Student: The target is ribosomal protein S8 from Phaeophyceae: MLAKIINKLRNGYMVYHFGVSFKEVGFCTKFLDILWKENLIRGYKKTDKGILTIFLRYHDGSPICTRLVILSKPCDRLYLSLLDLSRVSDNFGTLIVSTTKGIMTSEKAISKGEGGEILAYVG

The starting minibinder is: SAARRVRALERERDVLVDDLMDQMRAMPNTPRGRERFVRLVARASSIERQFDARIAEVRRAAQ

Here is the predicted structure of the unmutated complex.
């Protein structure tokens, strides 16, 4: 599910679209809320028919987010402890992790004292 | 030209970083795999910083 969103975002940025749309059912919006809070997208909306539209953000005519990579696999999810996350906290971009308290950035997970499963890299 | 050099640097950066991301995706959920993952993240960060600095230098020199 996350892979579909990341692929759509990456493709939309590649061709400089204003936004991307696709049909989505039952998806958690926590990932999109993170992107919005980090100013990596302009926002998103869902229609009555379950069509998700994500509005892309550009800076000086260039995509503000240049790298969107899925790091999780369905069959082999990588868990990093709090200590492991602290070692990657010398950040260059943003790791997205799934914790017992929800999906968040690695920096937020560290502040909450949580380890987590690695989902994606955005930068 | 400066634009051509910037594109070449960006392409080289992306090849290196994409390879590291593929390696990250392949790490097993074991103590050794987690350690390698952390090191790969640090290496990717370093490469991005190095190339972004080189790109900025090329752009400055063209002004």
């Amino acid at each position: 599910m996350l892979a579909k969103i990341i692929n759509k975002l990456r493709n939309g940025y590649m061709v400089y679209h204003f936004g991307v749309s696709f049909k989505e059912v039952g998806f958690c919006t926590k990932f999109l809320d993170i992107l919005w809070k980090e100013n990596l997208i302009r926002g998103y909306k869902k229609t009555d028919k379950g069509i998700l539209t994500i509005f892309l953000r550009y800076h000086d005519g260039s995509p503000i987010c240049t790298r969107l990579v899925i790091l999780s696999k369905p069959c082999d999810r990588l868990y990093l402890s709090l200590l492991d996350l602290s070692r990657v906290s010398d950040n260059f971009g943003t790791l997205i992790v799934s914790t017992t308290k929800g999906i968040m950035t690695s920096e937020k997970a560290i502040s909450k004292g949580e380890g987590g499963e690695i989902l994606a890299y955005v930068g | 030209s400066a634009a051509r050099r910037v594109r070449a640097l960006e392409r080289e950066r992306d090849v290196l970083v994409d390879d590291l991301m593929d390696q990250m995706r392949a790490m097993p959920n074991t103590p050794r795999g987690r350690e390698r993952f952390v090191r790969l993240v640090a290496r990717a960060s370093s490469i991005e910083r190095q190339f972004d600095a080189r790109i900025a230098e090329v752009r400055r020199a063209a002004q």

Tutor: Every structure and binding effect here is a computed estimate, plausible but unmeasured.

Student: What does V41F do? In the binder's second helix, Val41 rests on target Val88 and Phe92.

Tutor: Predicted affinity increases, making this the running best. Phe41 keeps Val88 and trades Phe92 for target Leu95 and Tyr121. The larger ring probably fills this hydrophobic patch better.

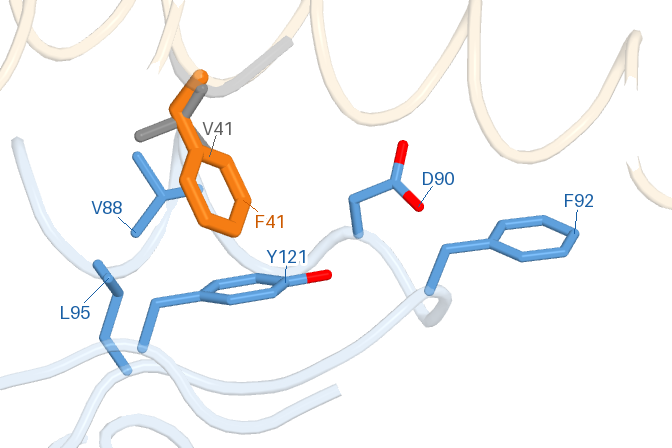
V41F beside target Val88, Leu95 and Tyr121, with the old side chain gray, the new one orange and target residues blue. Throughout, dashed lines are the polar contacts of just the one model drawn; the text follows the consensus of the predictions, so the two can differ.

Student: And P28F, in the binder's loop? Pro28 only grazes target Asp76 and Leu78.

Tutor: This is expected to be a weaker binder. Phe28 lies against Asp76, whose charge probably offers a nonpolar ring little reward.

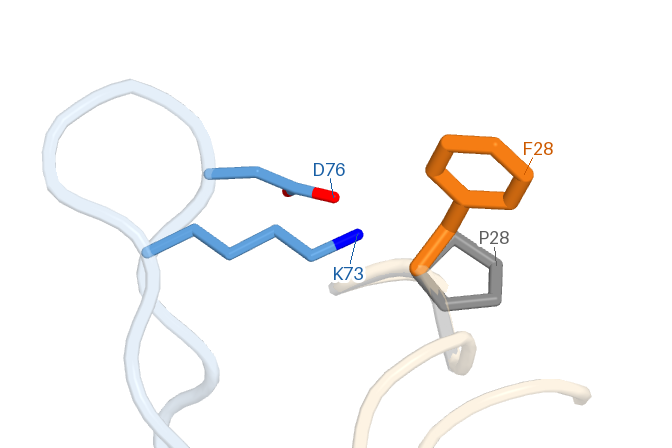
P28F near target Lys73 and Asp76.

Student: Next is E35D/F41L/R49M. Glu35 forms a salt bridge with target Arg87, Phe41 occupies the hydrophobic patch, and Arg49 brushes target Asp90 and Phe92.

Tutor: Predicted affinity decreases. Asp35 keeps the bridge and Leu41 the same partners, but binder Asn29 loses a hydrogen bond to target Tyr79. Leucine may fill the patch less fully, though this design cannot separate the replacements.

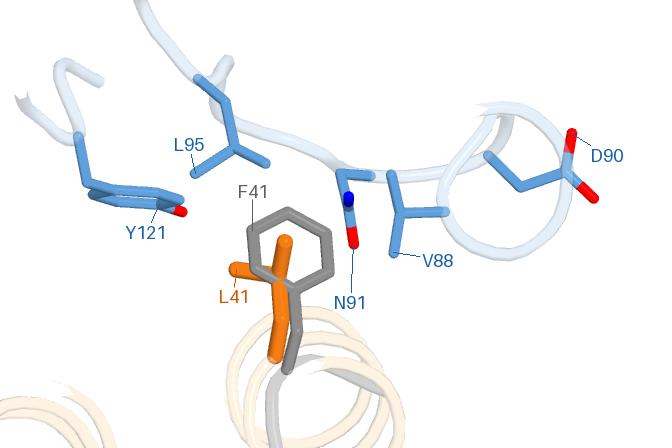
F41L with target Val88, Leu95 and Tyr121.

Student: What about V17A/F37M/F41H? Val17, in the first helix, touches target Arg67. Beside Phe41, Phe37 nestles among target Leu71, Leu78, Leu80, Leu95 and Ile118.

Tutor: Predicted affinity falls sharply, and no reliable bound arrangement emerges. Replacing both phenylalanines, one with a polar ring, plausibly undermines the hydrophobic core.

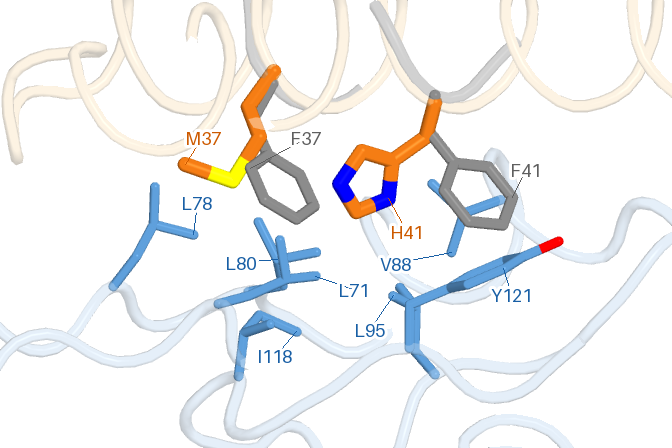
F41H and F37M overlaid on the earlier pose, with target Leu71, Leu78, Val88 and Tyr121.

Student: And P28R/R34L/E48D? Besides Pro28, this changes Arg34, lying on target Leu78 and Leu80, and Glu48, bonded to target Arg67 and Tyr121.

Tutor: A much weaker binder is expected. Leu34 misses Leu80, Asp48 keeps the Arg67 bridge but loses Tyr121, and binder Asn29 slips from Leu78 and Tyr79. The shorter side chains may lack the necessary reach.

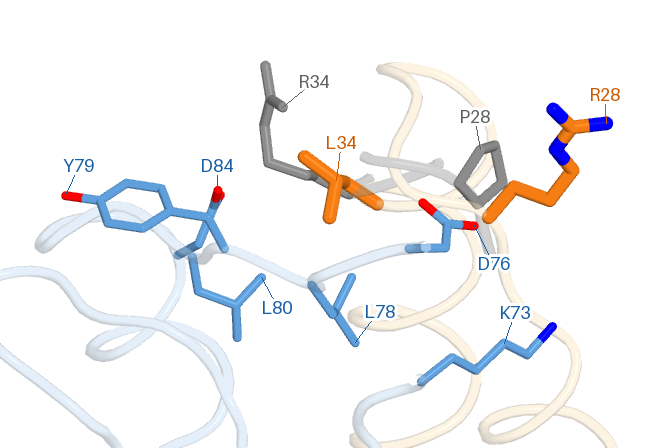
R34L and P28R near target Asp76, Leu78 and Leu80.

Student: How does F37R/V38R/S45D fare? Phe37 sits among the target's leucines, Val38 meets target Arg87 and Val88, and Ser45 skims target Phe92.

Tutor: Predicted affinity drops steeply, with no dependable pose. Burying a charge among leucines is probably costly, and Arg38 might repel Arg87.

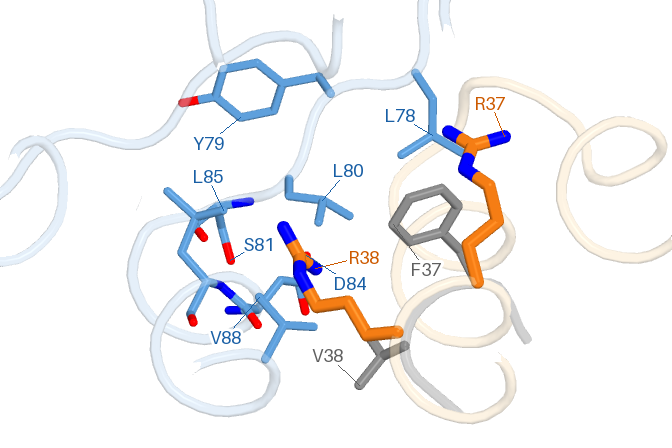
F37R and V38R overlaid on the earlier pose, near target Leu78, Leu80 and Val88.

Student: What about F41L alone, replacing the ring against target Val88, Leu95 and Tyr121?

Tutor: It is expected to be a weaker binder. Leu41 keeps those partners, but other binder contacts disappear, including Phe37 with Leu95 and Glu48 with Tyr121. A larger ring apparently seats the surrounding interface better.

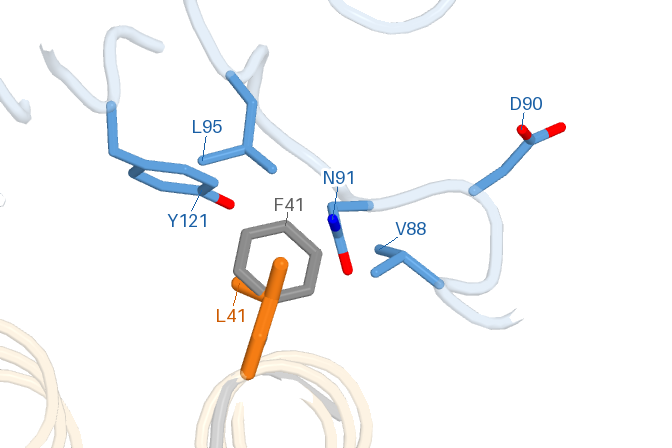
F41L beside target Val88, Leu95 and Tyr121.

Student: Next comes D14E/R25S/V38W. In the first helix, Asp14 pairs with target Arg67, and Arg25 hydrogen-bonds to target Ile70 and Lys73 and touches Leu71. Val38 lies against target Arg87 and Val88.

Tutor: Predicted affinity decreases greatly, and the binder's placement is uncertain. Serine probably cannot match arginine's reach, while tryptophan may crowd the valine's site.

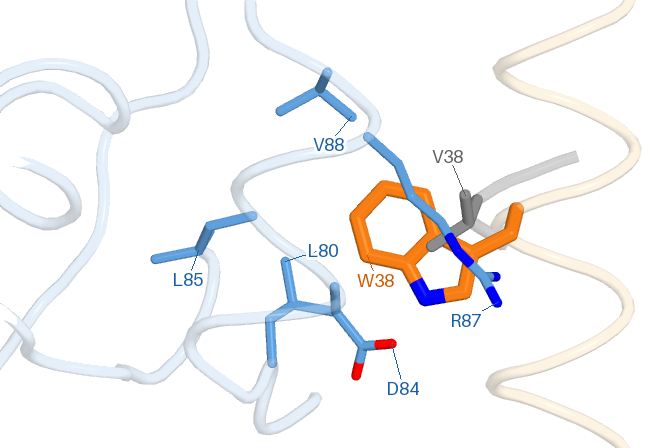
V38W near target Leu80, Arg87 and Val88.

Student: And A26I/P28E/S45G? These residues make only glancing contacts, with target Lys73, Asp76 and Leu78, and Phe92, respectively.

Tutor: Predicted affinity goes down. Ile26 finds no lasting partner, and binder Asn29 and Glu48 lose hydrogen bonds to target Asp76 and Tyr121. Glycine may loosen the helix, and Glu28 may repel Asp76.

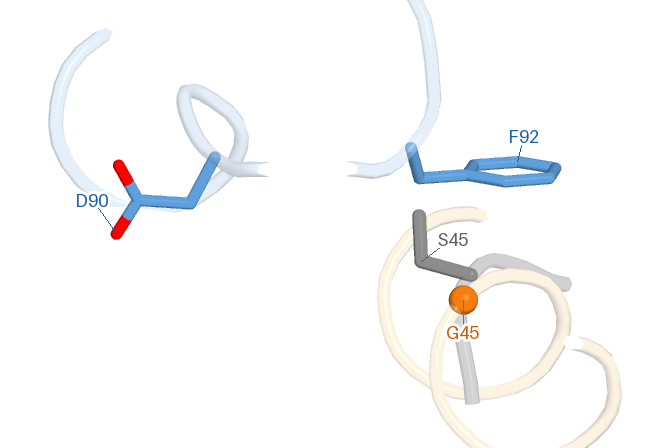
S45G beside target Asp90 and Phe92.

Student: What happens with N29Q/V38A/R49N? The loop's Asn29 hydrogen-bonds with target Asp76 and the backbone of Arg77 and Tyr79. Val38 touches target Arg87 and Val88, while Arg49 is peripheral.

Tutor: This should be a far weaker binder, and it has no convincing modelled pose. Backbone bonds need precise geometry, which the longer glutamine may spoil, and alanine offers less packing.

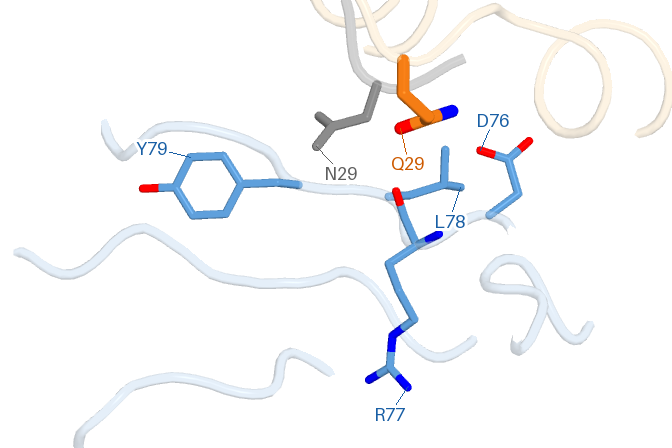
N29Q alongside target Asp76, Arg77, Leu78 and Tyr79.

Student: And M27F/E35A/F37N? The loop's Met27 grazes target Lys73 and Leu78, Glu35 pairs with target Arg87, and Phe37 fills the leucine cluster.

Tutor: Again predicted affinity plunges, leaving no trustworthy pose. A small, polar asparagine among leucines is a likely culprit, though the salt bridge is removed too.

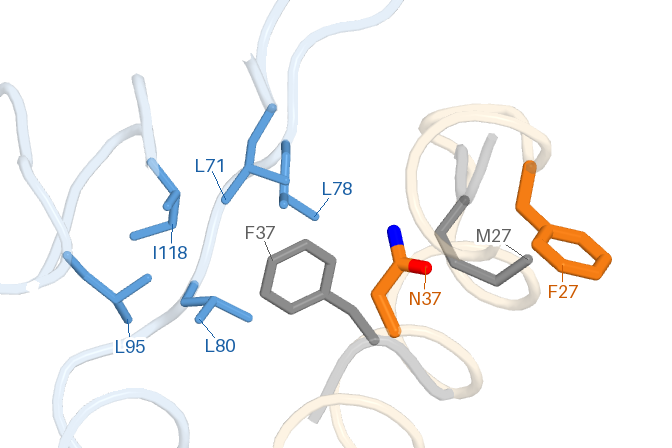
F37N and M27F with target Leu71, Leu78, Leu80 and Ile118.

Student: R25Y/E35N/F37W also alters that bridge and cluster, plus Arg25's bond to the backbone of target Ile70. What follows?

Tutor: Predicted affinity is essentially unchanged, so the running best stays. Trp37 retains the hydrophobic partners and hydrogen-bonds to target Leu71's backbone. Tyr25 lies along target Ile70 through Lys73, while Asn35 hardly reaches Arg87. Large aromatics seem tolerated here, though gains may offset losses.

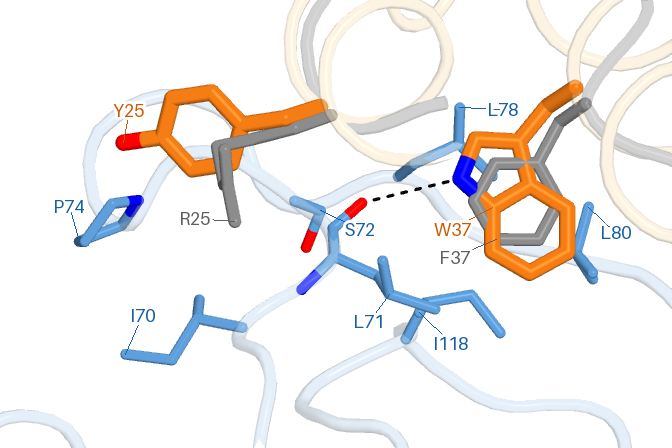
F37W and R25Y near target Ile70, Leu71, Leu78 and Leu80.

Student: What of M27Q/P28K/D52N? Met27 and Pro28 skim the target's loop around Leu78, and Asp52 skims target Phe92.

Tutor: Binding is predicted to stay about level. Lys28 forms a salt bridge with target Asp76, but binder Asn29 loses its bond there, perhaps cancelling the benefit.

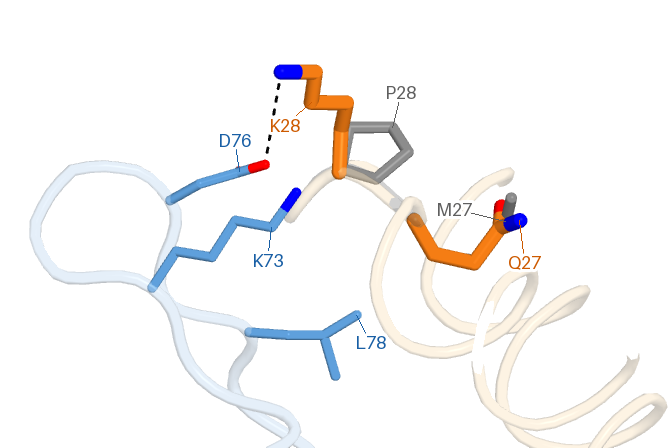
P28K and M27Q beside target Lys73, Asp76 and Leu78.

Student: And M21F/D22E/D52N? In the first helix, Met21 rests on target Val69 and Tyr121, while Asp22 has no regular partner. Asp52 again just brushes target Phe92.

Tutor: This is expected to be a stronger binder and becomes the running best. Phe21 keeps both partners and adds target Arg67. Its broad face probably helps most, since Glu22 and Asn52 contribute little contact, but it is not tested alone.

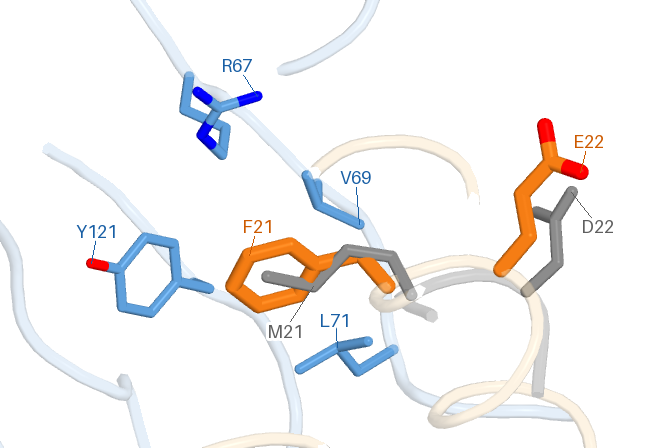
M21F and D22E, with target Arg67, Val69 and Tyr121.

Student: Now V17L/P28K/R32E. Val17 touches target Arg67, Pro28 grazes the target's loop, and Arg32 has no consistent contact.

Tutor: Predicted affinity hardly moves, and the replacements are dropped. Leu17 still meets Arg67, Lys28 makes no salt bridge this time, and Glu32 remains unengaged, so they seem to add little.

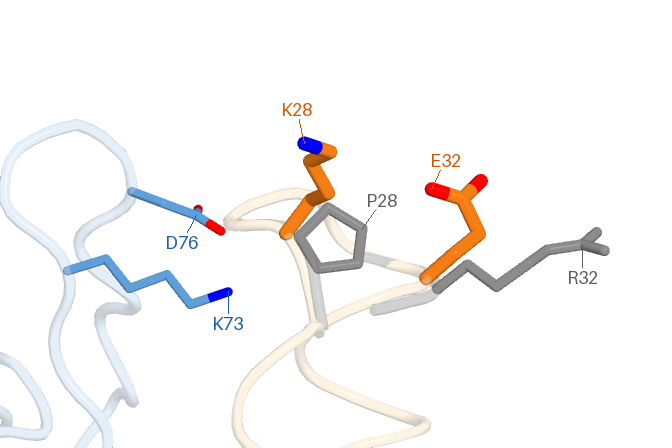
P28K and R32E, with target Lys73 and Asp76.

Student: What about V17L/M27Q/F41W? Val17 touches target Arg67, Met27's backbone bonds to target Lys73, and Phe41 now contacts target Val88 through Asp90, Leu95 and Tyr121.

Tutor: Predicted affinity rises, and all three carry into the running best. Trp41 packs on target Val88, Phe92, Gly93, Leu95 and Tyr121, and hydrogen-bonds to Asp90 and Val88's backbone. Leu17 also reaches Phe92, while Gln27 keeps the backbone bond. Tryptophan's larger ring and hydrogen-bond donor probably matter most, since the other replacements appeared earlier in neutral designs.

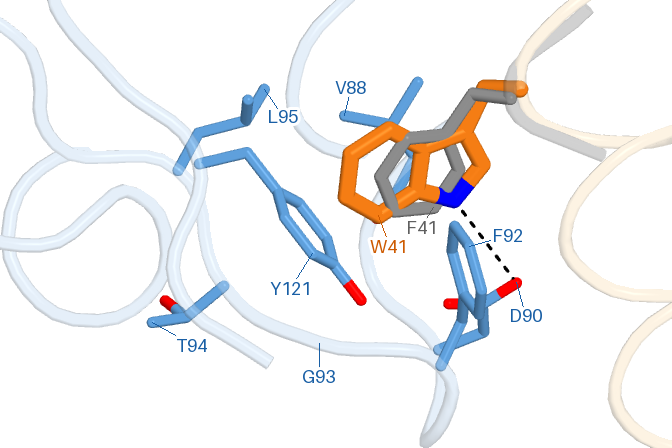
F41W among target Val88, Asp90, Phe92, Leu95 and Tyr121.

Student: And E35R, reversing the charge that pairs with target Arg87?

Tutor: Expected affinity stays much the same, so Glu35 remains. Arg35 has no stable target contact, suggesting that the salt bridge contributes little.

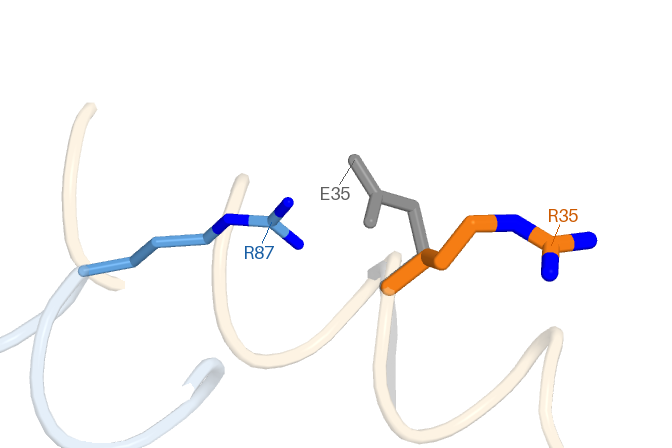
E35R near target Arg87.

Student: How about R25D/N29H/F37V? Arg25 bonds to the backbone of target Ile70 and Ser72, Asn29 to that of Arg77 and Tyr79, and Phe37 contacts the target's leucines.

Tutor: A far weaker binder is predicted, without a credible pose. Aspartate cannot donate arginine's hydrogen bonds, histidine may fit poorly, and valine probably leaves a gap. Their separate effects are unknown.

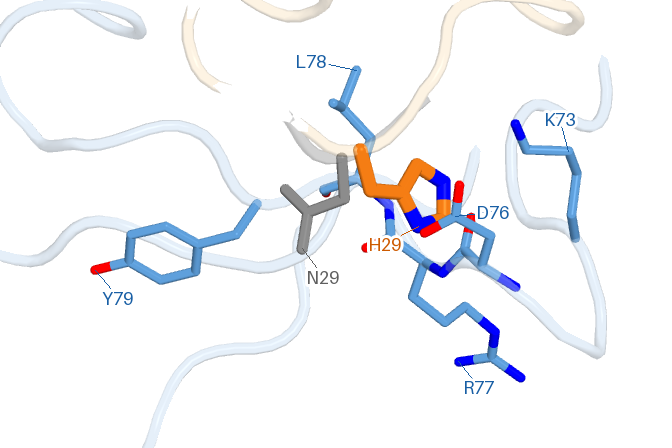
N29H overlaid on the earlier pose, beside target Asp76, Arg77 and Tyr79.

Student: Which design is best overall?

Tutor: The one combining V17L/M21F/D22E/M27Q/F41W/D52N, which has a confidently modelled interface and is expected to bind much more strongly than the start: SAARRVRALERERDVLLDDLFEQMRAQPNTPRGRERFVRLWARASSIERQFNARIAEVRRAAQ

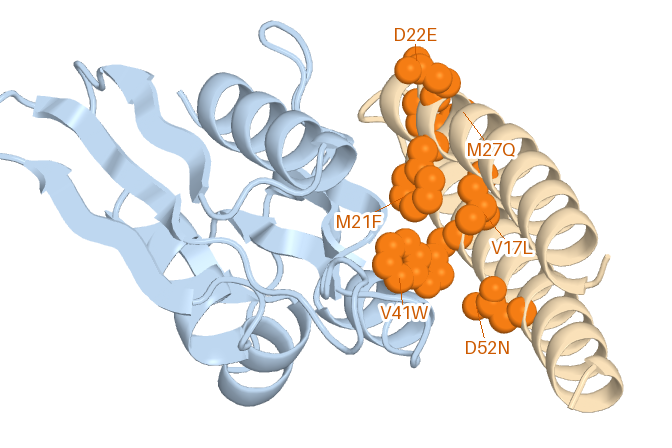
The final complex, with the target pale blue, the binder pale orange and side chains differing from the start as orange spheres.

Student: So what does this target want from a binder?

Tutor: The predictions favor large aromatics on its hydrophobic surface: tryptophan at binder position 41 against target Val88, Phe92, Leu95 and Tyr121, phenylalanine at 21 against Val69 and Tyr121, and phenylalanine or perhaps tryptophan at 37 among the leucines.

Around that core, they favor keeping binder Asn29 and Arg25 for backbone hydrogen bonds, though tyrosine at 25 seems tolerable. Binder Val38, Arg34 and the acidic Asp14 and Asp18 facing target Arg67 also look worth retaining, although none is tested alone. Position 35 appears forgiving.

They argue against leucine or valine at 41 and phenylalanine at 28. From combined replacements, they also discourage small or polar residues at 37, short ones at 25, and drastic size changes at 38.